# Mutating a nanobody against a THUMP domain

The starting design was a 120-residue nanobody set against the THUMP domain of tRNA (guanine(6)-N2)-methyltransferase from Thermus thermophilus. All structures and binding outcomes here were computed, not measured.

Target sequence: EALGLRLAHHLVLFRARLLLSREDPLGALERAALALPWPELEGAGSFRVEARREGEHPFTSPEVERRVGEALHRAYGVPVDLKRPAVRVRVDVRGEEAFLGVQL

Starting nanobody: QVQLVESGGGMVQPGGSLRLSCAASGFISDSDFMSWVRRAPGKGPEWVSVINGEIKLTSYADSVEGRFTISRDNAKNTLYLQMNSLKPEDTALYYCARLFDALPGDYDYWGQGTQVTVSS

A model of the two together, with the target as the first chain:
């Protein structure tokens, strides 16, 4: 059975779930990302953040990607590469909830 | 000033359980990120878990996911780590700490640690 086949291109190890602040949801995402360790980023050649959203929000996916990406770049010193990143950090936003993880 | 005091460590057989406590003397807000960090013999610090009550966030290192549970009792100003299915690899000095301004690995308050030894 090929249960992993449909997941092989979309496997994500989610490490945290949070409720988004109504006052500063991008700030909540930034703070959460900085509070988690990202061992995949240590020594990585490059990374990017990929955000996906379900529902309506007062922010866009690129805004999430920029805010979290800039924070992790500042903290880990890893260059951003939008086309061929070595590490893909995922931020999934569903309504008032967000999930942070790494795509495997 | 905040002081953090860990307790609840001890010797336990593989497969056993322990509950660690971190009593805070001073104000710890629901908005603070509080962590458990451990240091095994001869190794550097290893992050174990984090909690933030304001945004309802908990997270765990891959090595402990499913076995450990972080929680907080605001009335007692105490942080907990329930440790189940303990393995010899979990042997370490366990610290609770407050993350400074949500920066990775930047803790402004630490406890003295509590020793956990899983017998071999």
């Amino acid at each position: 059975e090929a249960l992993g086949l449909r997941l092989a291109h979309h496997l994500v190890l989610f490490r945290a779930r949070l409720l988004l602040s109504r006052e500063d949801p991008l700030g909540a995402l930034e703070r959460a990302a900085l509070a988690l360790p990202w061992p995949e980023l240590e020594g990585a050649g490059s990374f990017r953040v990929e955000a996906r959203r379900e529902g309506e929000h007062p922010f866009t996916s690129p805004e999430v990607e920029r805010r979290v990406g800039e924070a992790l770049h500042r903290a880990y010193g890893v260059p951003v590469d939008l086309k061929r990143p070595a590490v893909r950090v995922r931020v999934d936003v569903r309504g008032e909830e967000a999930f942070l993880g790494v795509q495997l | 000033q905040v002081q953090l005091v860990e307790s609840g460590g001890g010797m336990v057989q593989p497969g056993g359980s322990l509950r660690l406590s971190c009593a805070a003397s001073g104000f710890i807000s629901d908005s603070d990120f509080m962590s458990w960090v451990r240091r095994a013999p001869g190794k550097g610090p290893e992050w174990v878990s984090v909690i933030n009550g304001e945004i309802k966030l908990t997270s765990y290192a891959d090595s402990v996911e499913g076995r450990f549970t972080i929680s907080r009792d605001n009335a007692k100003n105490t942080l907990y780590l329930q440790m189940n299915s303990l393995k010899p690899e979990d042997t370490a000095l366990y610290y609770c700490a407050r993350l400074f301004d949500a920066l990775p690995g930047d803790y402004d308050y630490w406890g003295q640690g509590t020793q956990v030894t899983v017998s071999s």

Residues are numbered sequentially along each chain, not by an antibody scheme. The nanobody's CDR2 loop lay along a target strand, R15 to L19, while CDR1 and CDR3 met the helix carrying target R31, A32, L34 and A35. Framework W47 rested on target P37, and binder E54 and D62 formed salt bridges with target R31 and R15, respectively.

Each candidate was made by mutating the reference, the best nanobody up to that point.

1. V50F, K56E and S59F changed a valine grazing target L36, a lysine resting on L19 and a serine hydrogen-bonded to the R15 backbone. For this variant, predicted binding strength shrank sharply. No reliable pose emerged, so the contacts could not explain why.

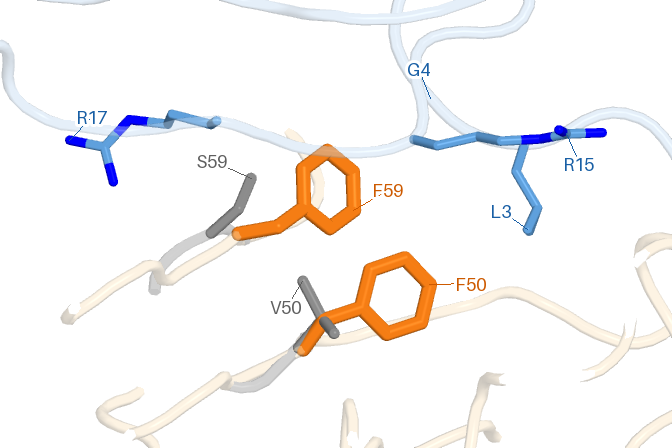
S59F and V50F near target L3, G4, R15 and R17, with the old binder overlaid on the new pose (old side chains gray, new ones orange, target residues blue). Throughout, dashed lines are the polar contacts of just the one model drawn; the text follows the consensus of the predictions, so the two can differ.

2. F33E and S59Q replaced the ring covering target R31, A32 and A35 and the serine bonded to target R15. Predicted affinity fell far below the reference. The nanobody could not be placed confidently; losing a nonpolar ring may have contributed, but neither mutation was isolated.

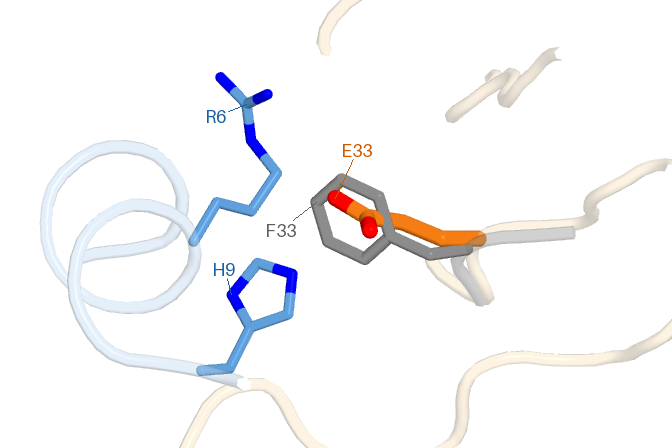
F33E near target R6 and H9, with the old binder overlaid on the new pose.

3. T58W and P104W replaced a threonine skimming target R15 to R17 and a proline lying against target L34 and A75. In the model, they rendered the binder far less sticky. Its pose was uncertain, perhaps because the bulky rings were hard to accommodate.

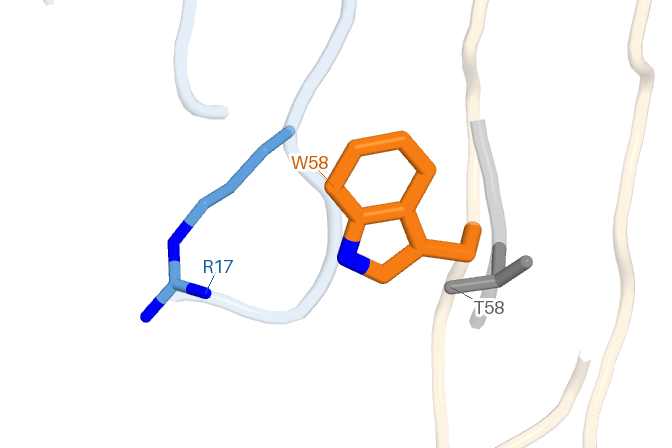
T58W beside target R17.

4. I55W, L57G and S59M altered CDR2, where I55 touched target L18 and paired backbones with L19, L57 touched target A16, L18 and A32, and S59 bonded to target R15. With these mutations, predicted binding got much worse. No dependable pose remained to show which change mattered.

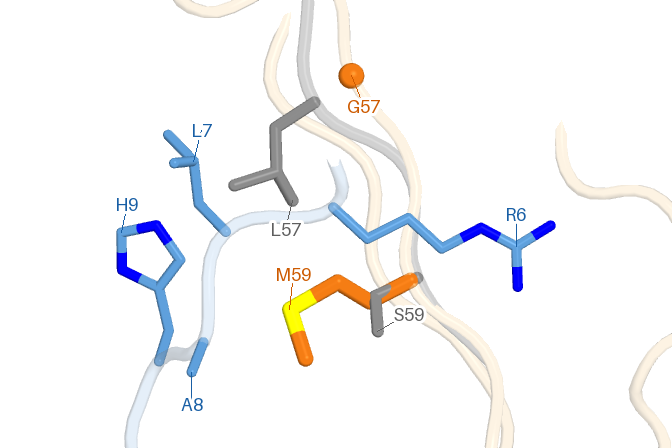
S59M and L57G near target R6, L7, A8 and H9, with the old binder overlaid on the new pose.

5. K56G, A102G and P104V changed a lysine on target L19, an alanine on target R31 and the proline on target L34 and A75. The predicted binding verdict was favorable, and this became the reference. Both glycines made only light contact, while V104 formed a backbone hydrogen bond with target L34 and nestled against A35, L36 and P37. Binder T58 paired backbones with target R17 and binder I55 reached target A28 and A32, although binder S31 lost its bond to target R31. The new backbone bonds plausibly outweighed the losses.

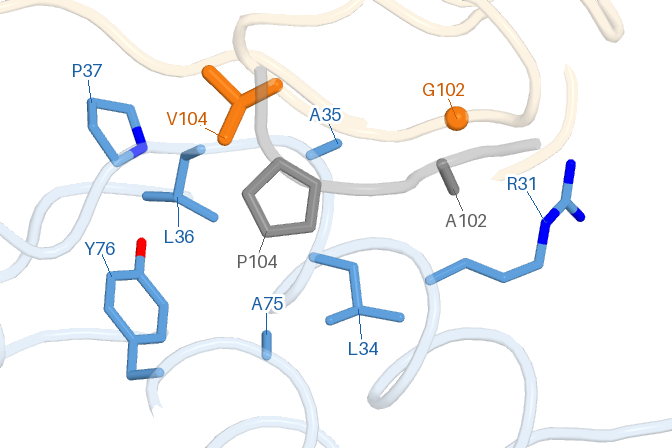
P104V and A102G among target R31, L34 to P37, A75 and Y76.

6. T58I replaced the threonine now paired with the backbone of target R17. Predicted binding improved slightly, and the mutation was kept. I58 only brushed target R15 to R17, without that hydrogen bond, so the contacts did not explain the gain.

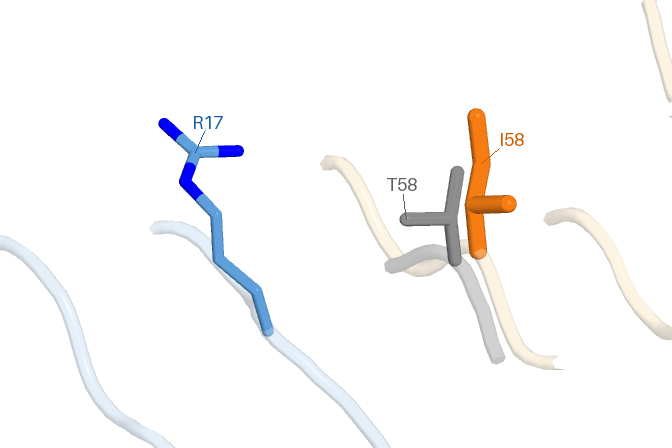
T58I beside target R17.

7. F33Q exchanged the ring on target R31 and A35 for a polar amide. For this variant, computed binding strength dropped steeply. No convincing pose was found, suggesting that the ring's broad nonpolar face helped seat the nanobody on the helix.

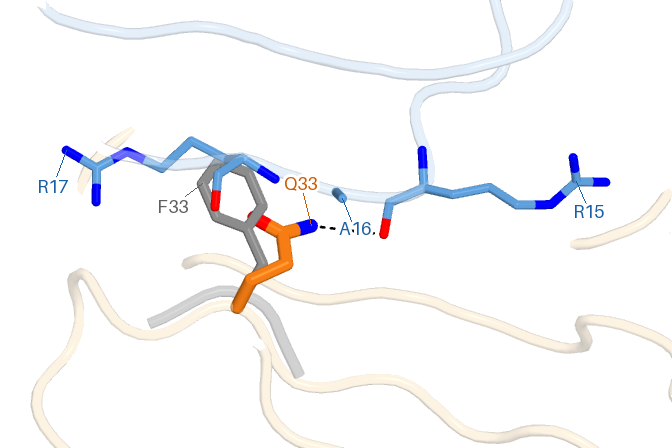
F33Q near target R15, A16 and R17, with the old binder overlaid on the new pose.

8. L103R put a positive charge where leucine had touched target L34. Predicted affinity showed no real departure from the reference, which stayed in place. R103 still touched L34, probably through its hydrocarbon stem, and came near the like charge of target R74 at no evident net cost.

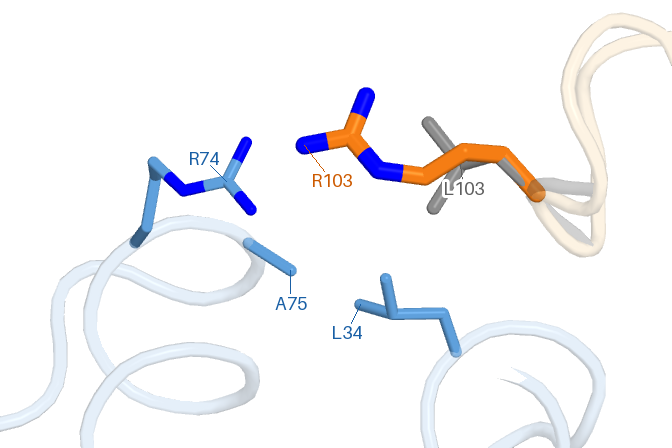
L103R with target L34, R74 and A75.

9. L103F gave that same position on target L34 an aromatic ring. This left the modelled binder about as sticky as before, and it was not kept. F103 maintained the contact, which apparently tolerated varied side chains. Binder I58 paired with the target R17 backbone and binder D62 reached target R6, without clear benefit.

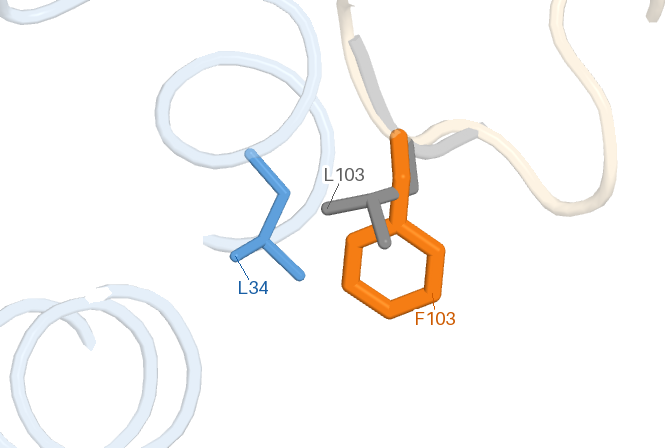
L103F beside target L34.

10. I58L and L103R changed the isoleucine brushing target R15 to R17 and the leucine on target L34. With this pair, predicted binding got better, and both entered the reference. L58 hydrogen-bonded backbone to backbone with target R17, R103 stayed on target L34, and binder S59 gained contact with target L36. Since L103R alone had been neutral, L58 probably helped, by itself or together with R103, perhaps by changing how CDR2 sat.

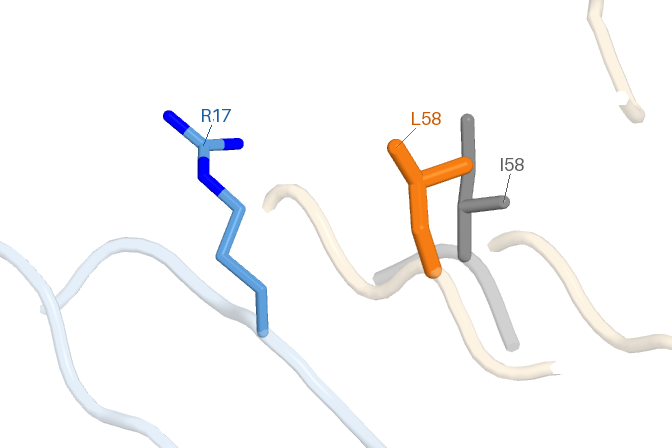
I58L beside target R17.

11. F33Q, L58M and S59L changed the ring on target R31 and A35, the leucine paired with target R17, and the serine that bonded to target R15 and touched A16 and L36. The computed binding verdict was strongly unfavorable. Q33 merely grazed the helix, M58 made no lasting contact, and L59 kept the packing but lacked the hydrogen bond. Given candidate 7, F33Q alone might have accounted for the decline.

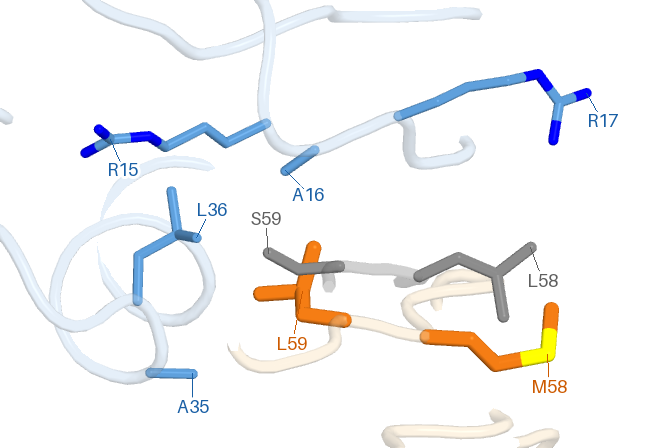
S59L and L58M with target R15, A16, R17, A35 and L36.

12. F100Y added a hydroxyl to a CDR3 ring that had no consistent target contact. Predicted binding was essentially unchanged, and the reference stood. Y100 did not engage the target either, which probably explained the indifference.

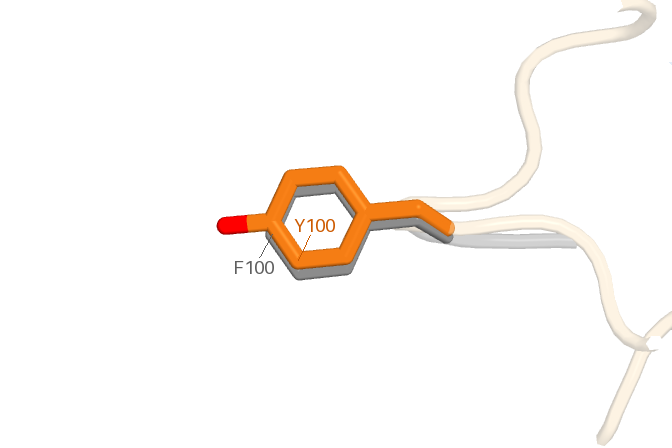
F100Y, with no target residue close enough to draw.

13. V104P restored proline in place of the valine that bonded to target L34 and touched A35, L36 and P37. For this variant, predicted binding strength shrank greatly. P104 lay against target L34, A75 and Y76 instead, without the backbone bond. Proline has no amide hydrogen and restricts the backbone, either of which could have disrupted the fit. This reversal supported a real role for valine in candidate 5.

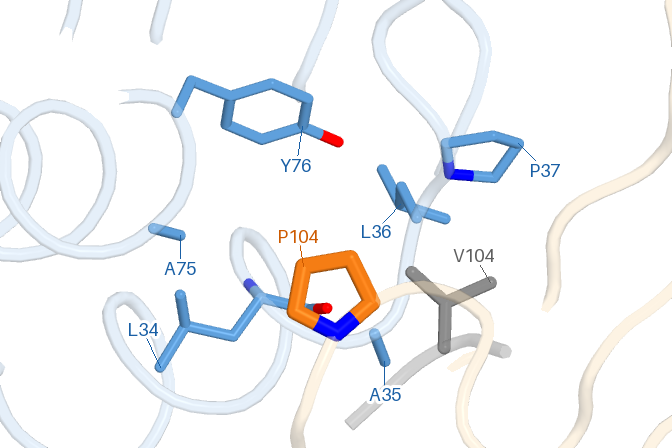
V104P among target L34 to P37, A75 and Y76.

14. L57N replaced the leucine lying between target L18 and A32. Expected affinity declined far below the reference, and no trustworthy pose emerged. Asparagine is close to leucine in size but polar, so this spot between strand and helix probably needed a hydrophobic side chain.

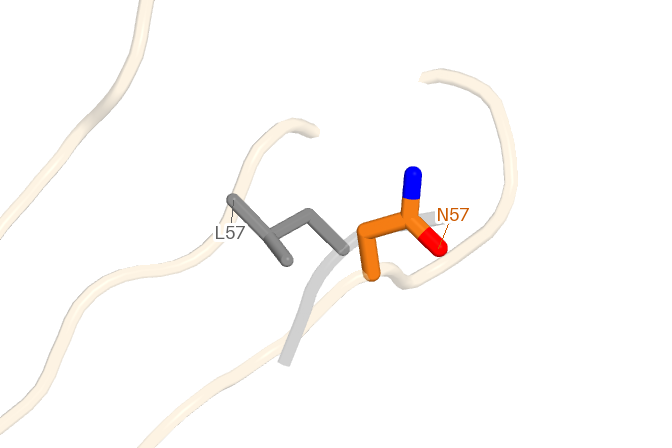
L57N, with the old binder overlaid on the new pose and no target residue close enough to draw.

15. G56E, G102F and R103V replaced a glycine skimming target R17 to L19, another skimming target R31, L34 and A35, and the arginine on target L34. They rendered the binder much less sticky in the prediction, with its placement unresolved. Filling the glycine positions may have strained the loops, though the three effects could not be separated.

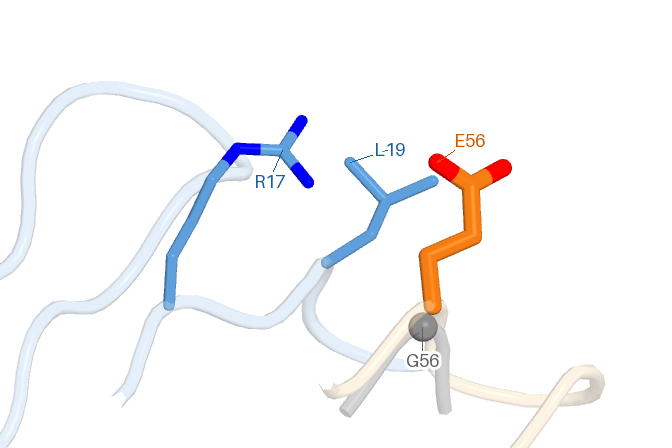
G56E with target R17 and L19.

16. L58E and L99V changed the leucine paired with target R17 and the leucine on target A35. Here, modelled binding got far worse. E58 lost the backbone bond and formed no salt bridge with R17, while the shorter V99 had no stable contact. Binder I55 also left target A28 and A32. A new backbone bond between binder G102 and target A35 apparently could not compensate.

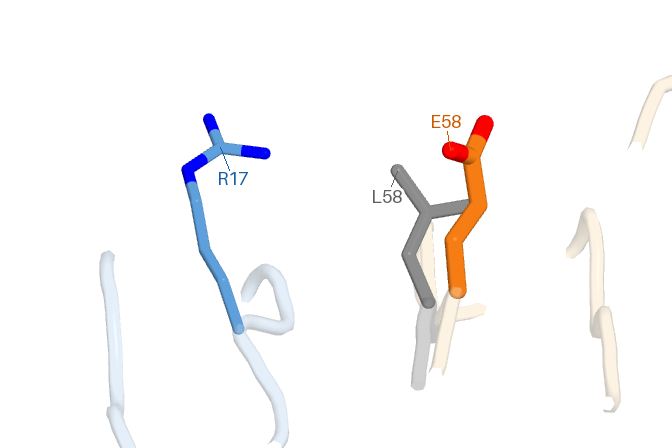
L58E beside target R17.

17. F33E, G56Y and G102M replaced the ring on target R31 and A35 and the glycines lightly touching the strand and helix. The predicted binding verdict was heavily unfavorable. Yet E33 formed a salt bridge with target R31, Y56 met target L19, and M102 covered target A35 to P37. Losing the ring, along with binder L57's contact with target L18, may have cost more than these additions supplied.

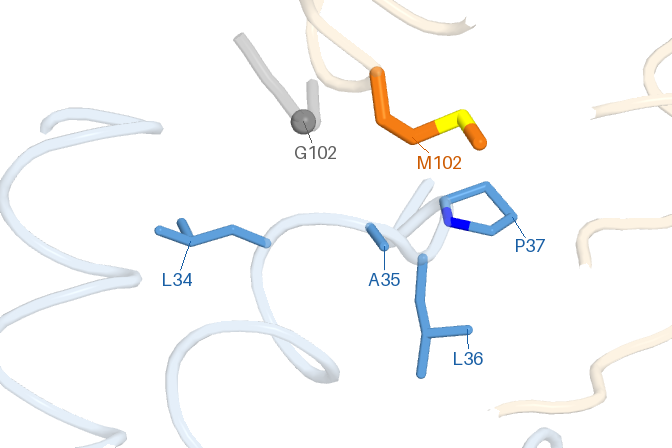
G102M near target L34 to P37, with the old binder overlaid on the new pose.

18. I55Y enlarged a residue that paired backbones with target L19 and touched A28 and A32. Predicted binding was reduced. Y55 kept the L19 bond and added a hydrogen bond to target R31, but that arginine lost its salt bridge with binder E54 and its contact with binder F33. The tyrosine seemed to displace better partners.

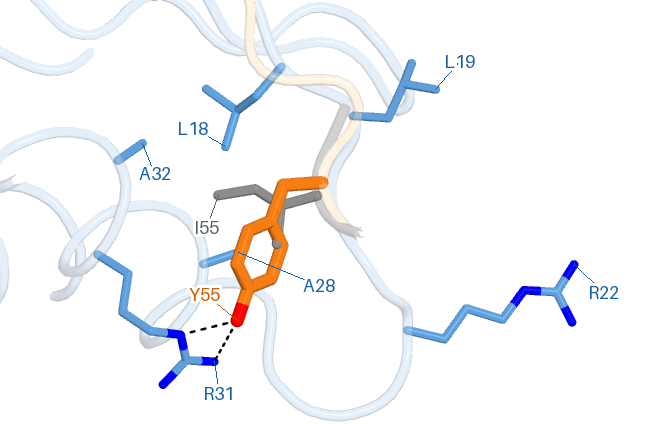
I55Y among target L18, L19, R22, A28, R31 and A32.

19. E54W and V104L replaced the glutamate bridging to target R31 and the valine seated along target L34 to P37. For this variant, computed binding strength fell sharply. L104 retained valine's contacts, whereas W54 found no steady partner, and binder W47 and S59 slipped off target L36. The missing salt bridge was a likely cause, although the larger leucine could also have shifted the fit.

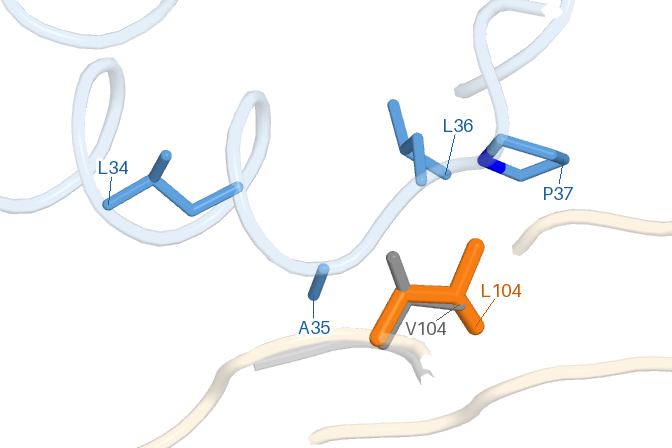
V104L with target L34, A35, L36 and P37.

The best design overall was candidate 10, carrying K56G, T58L, A102G, L103R and P104V relative to the start. It was predicted to bind far better than the starting nanobody, with a confidently modelled interface.

Final nanobody: QVQLVESGGGMVQPGGSLRLSCAASGFISDSDFMSWVRRAPGKGPEWVSVINGEIGLLSYADSVEGRFTISRDNAKNTLYLQMNSLKPEDTALYYCARLFDGRVGDYDYWGQGTQVTVSS

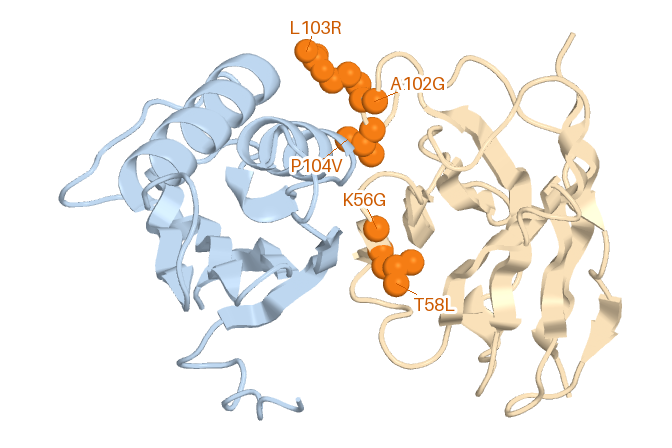
The final complex, with the target pale blue, the binder pale orange and side chains that differ from the start as orange spheres.

Against this target, the predictions favored a binder that followed the strand with hydrogen bonds and covered the helix with nonpolar side chains. Binder I55 and L58 paired backbones with target L19 and R17, and the small, polar S59 bonded to target R15. Single mutations gave the clearest support to phenylalanine at binder position 33, leucine at 57, isoleucine over tyrosine at 55, and valine over proline at 104. Binder W47 and L99 added hydrophobic contact around target A35 to P37, while the acidic E54 and D62 matched target R31 and R15.

Binder position 103 accepted leucine, phenylalanine or arginine, and position 100 tolerated tyrosine. Glycine at 56 and 102 and serine at 59 belonged to the favored design, but were never tested separately. The predictions argued against polar replacements at 33 and 57, proline at 104, and larger side chains that won new contacts at the expense of existing ones.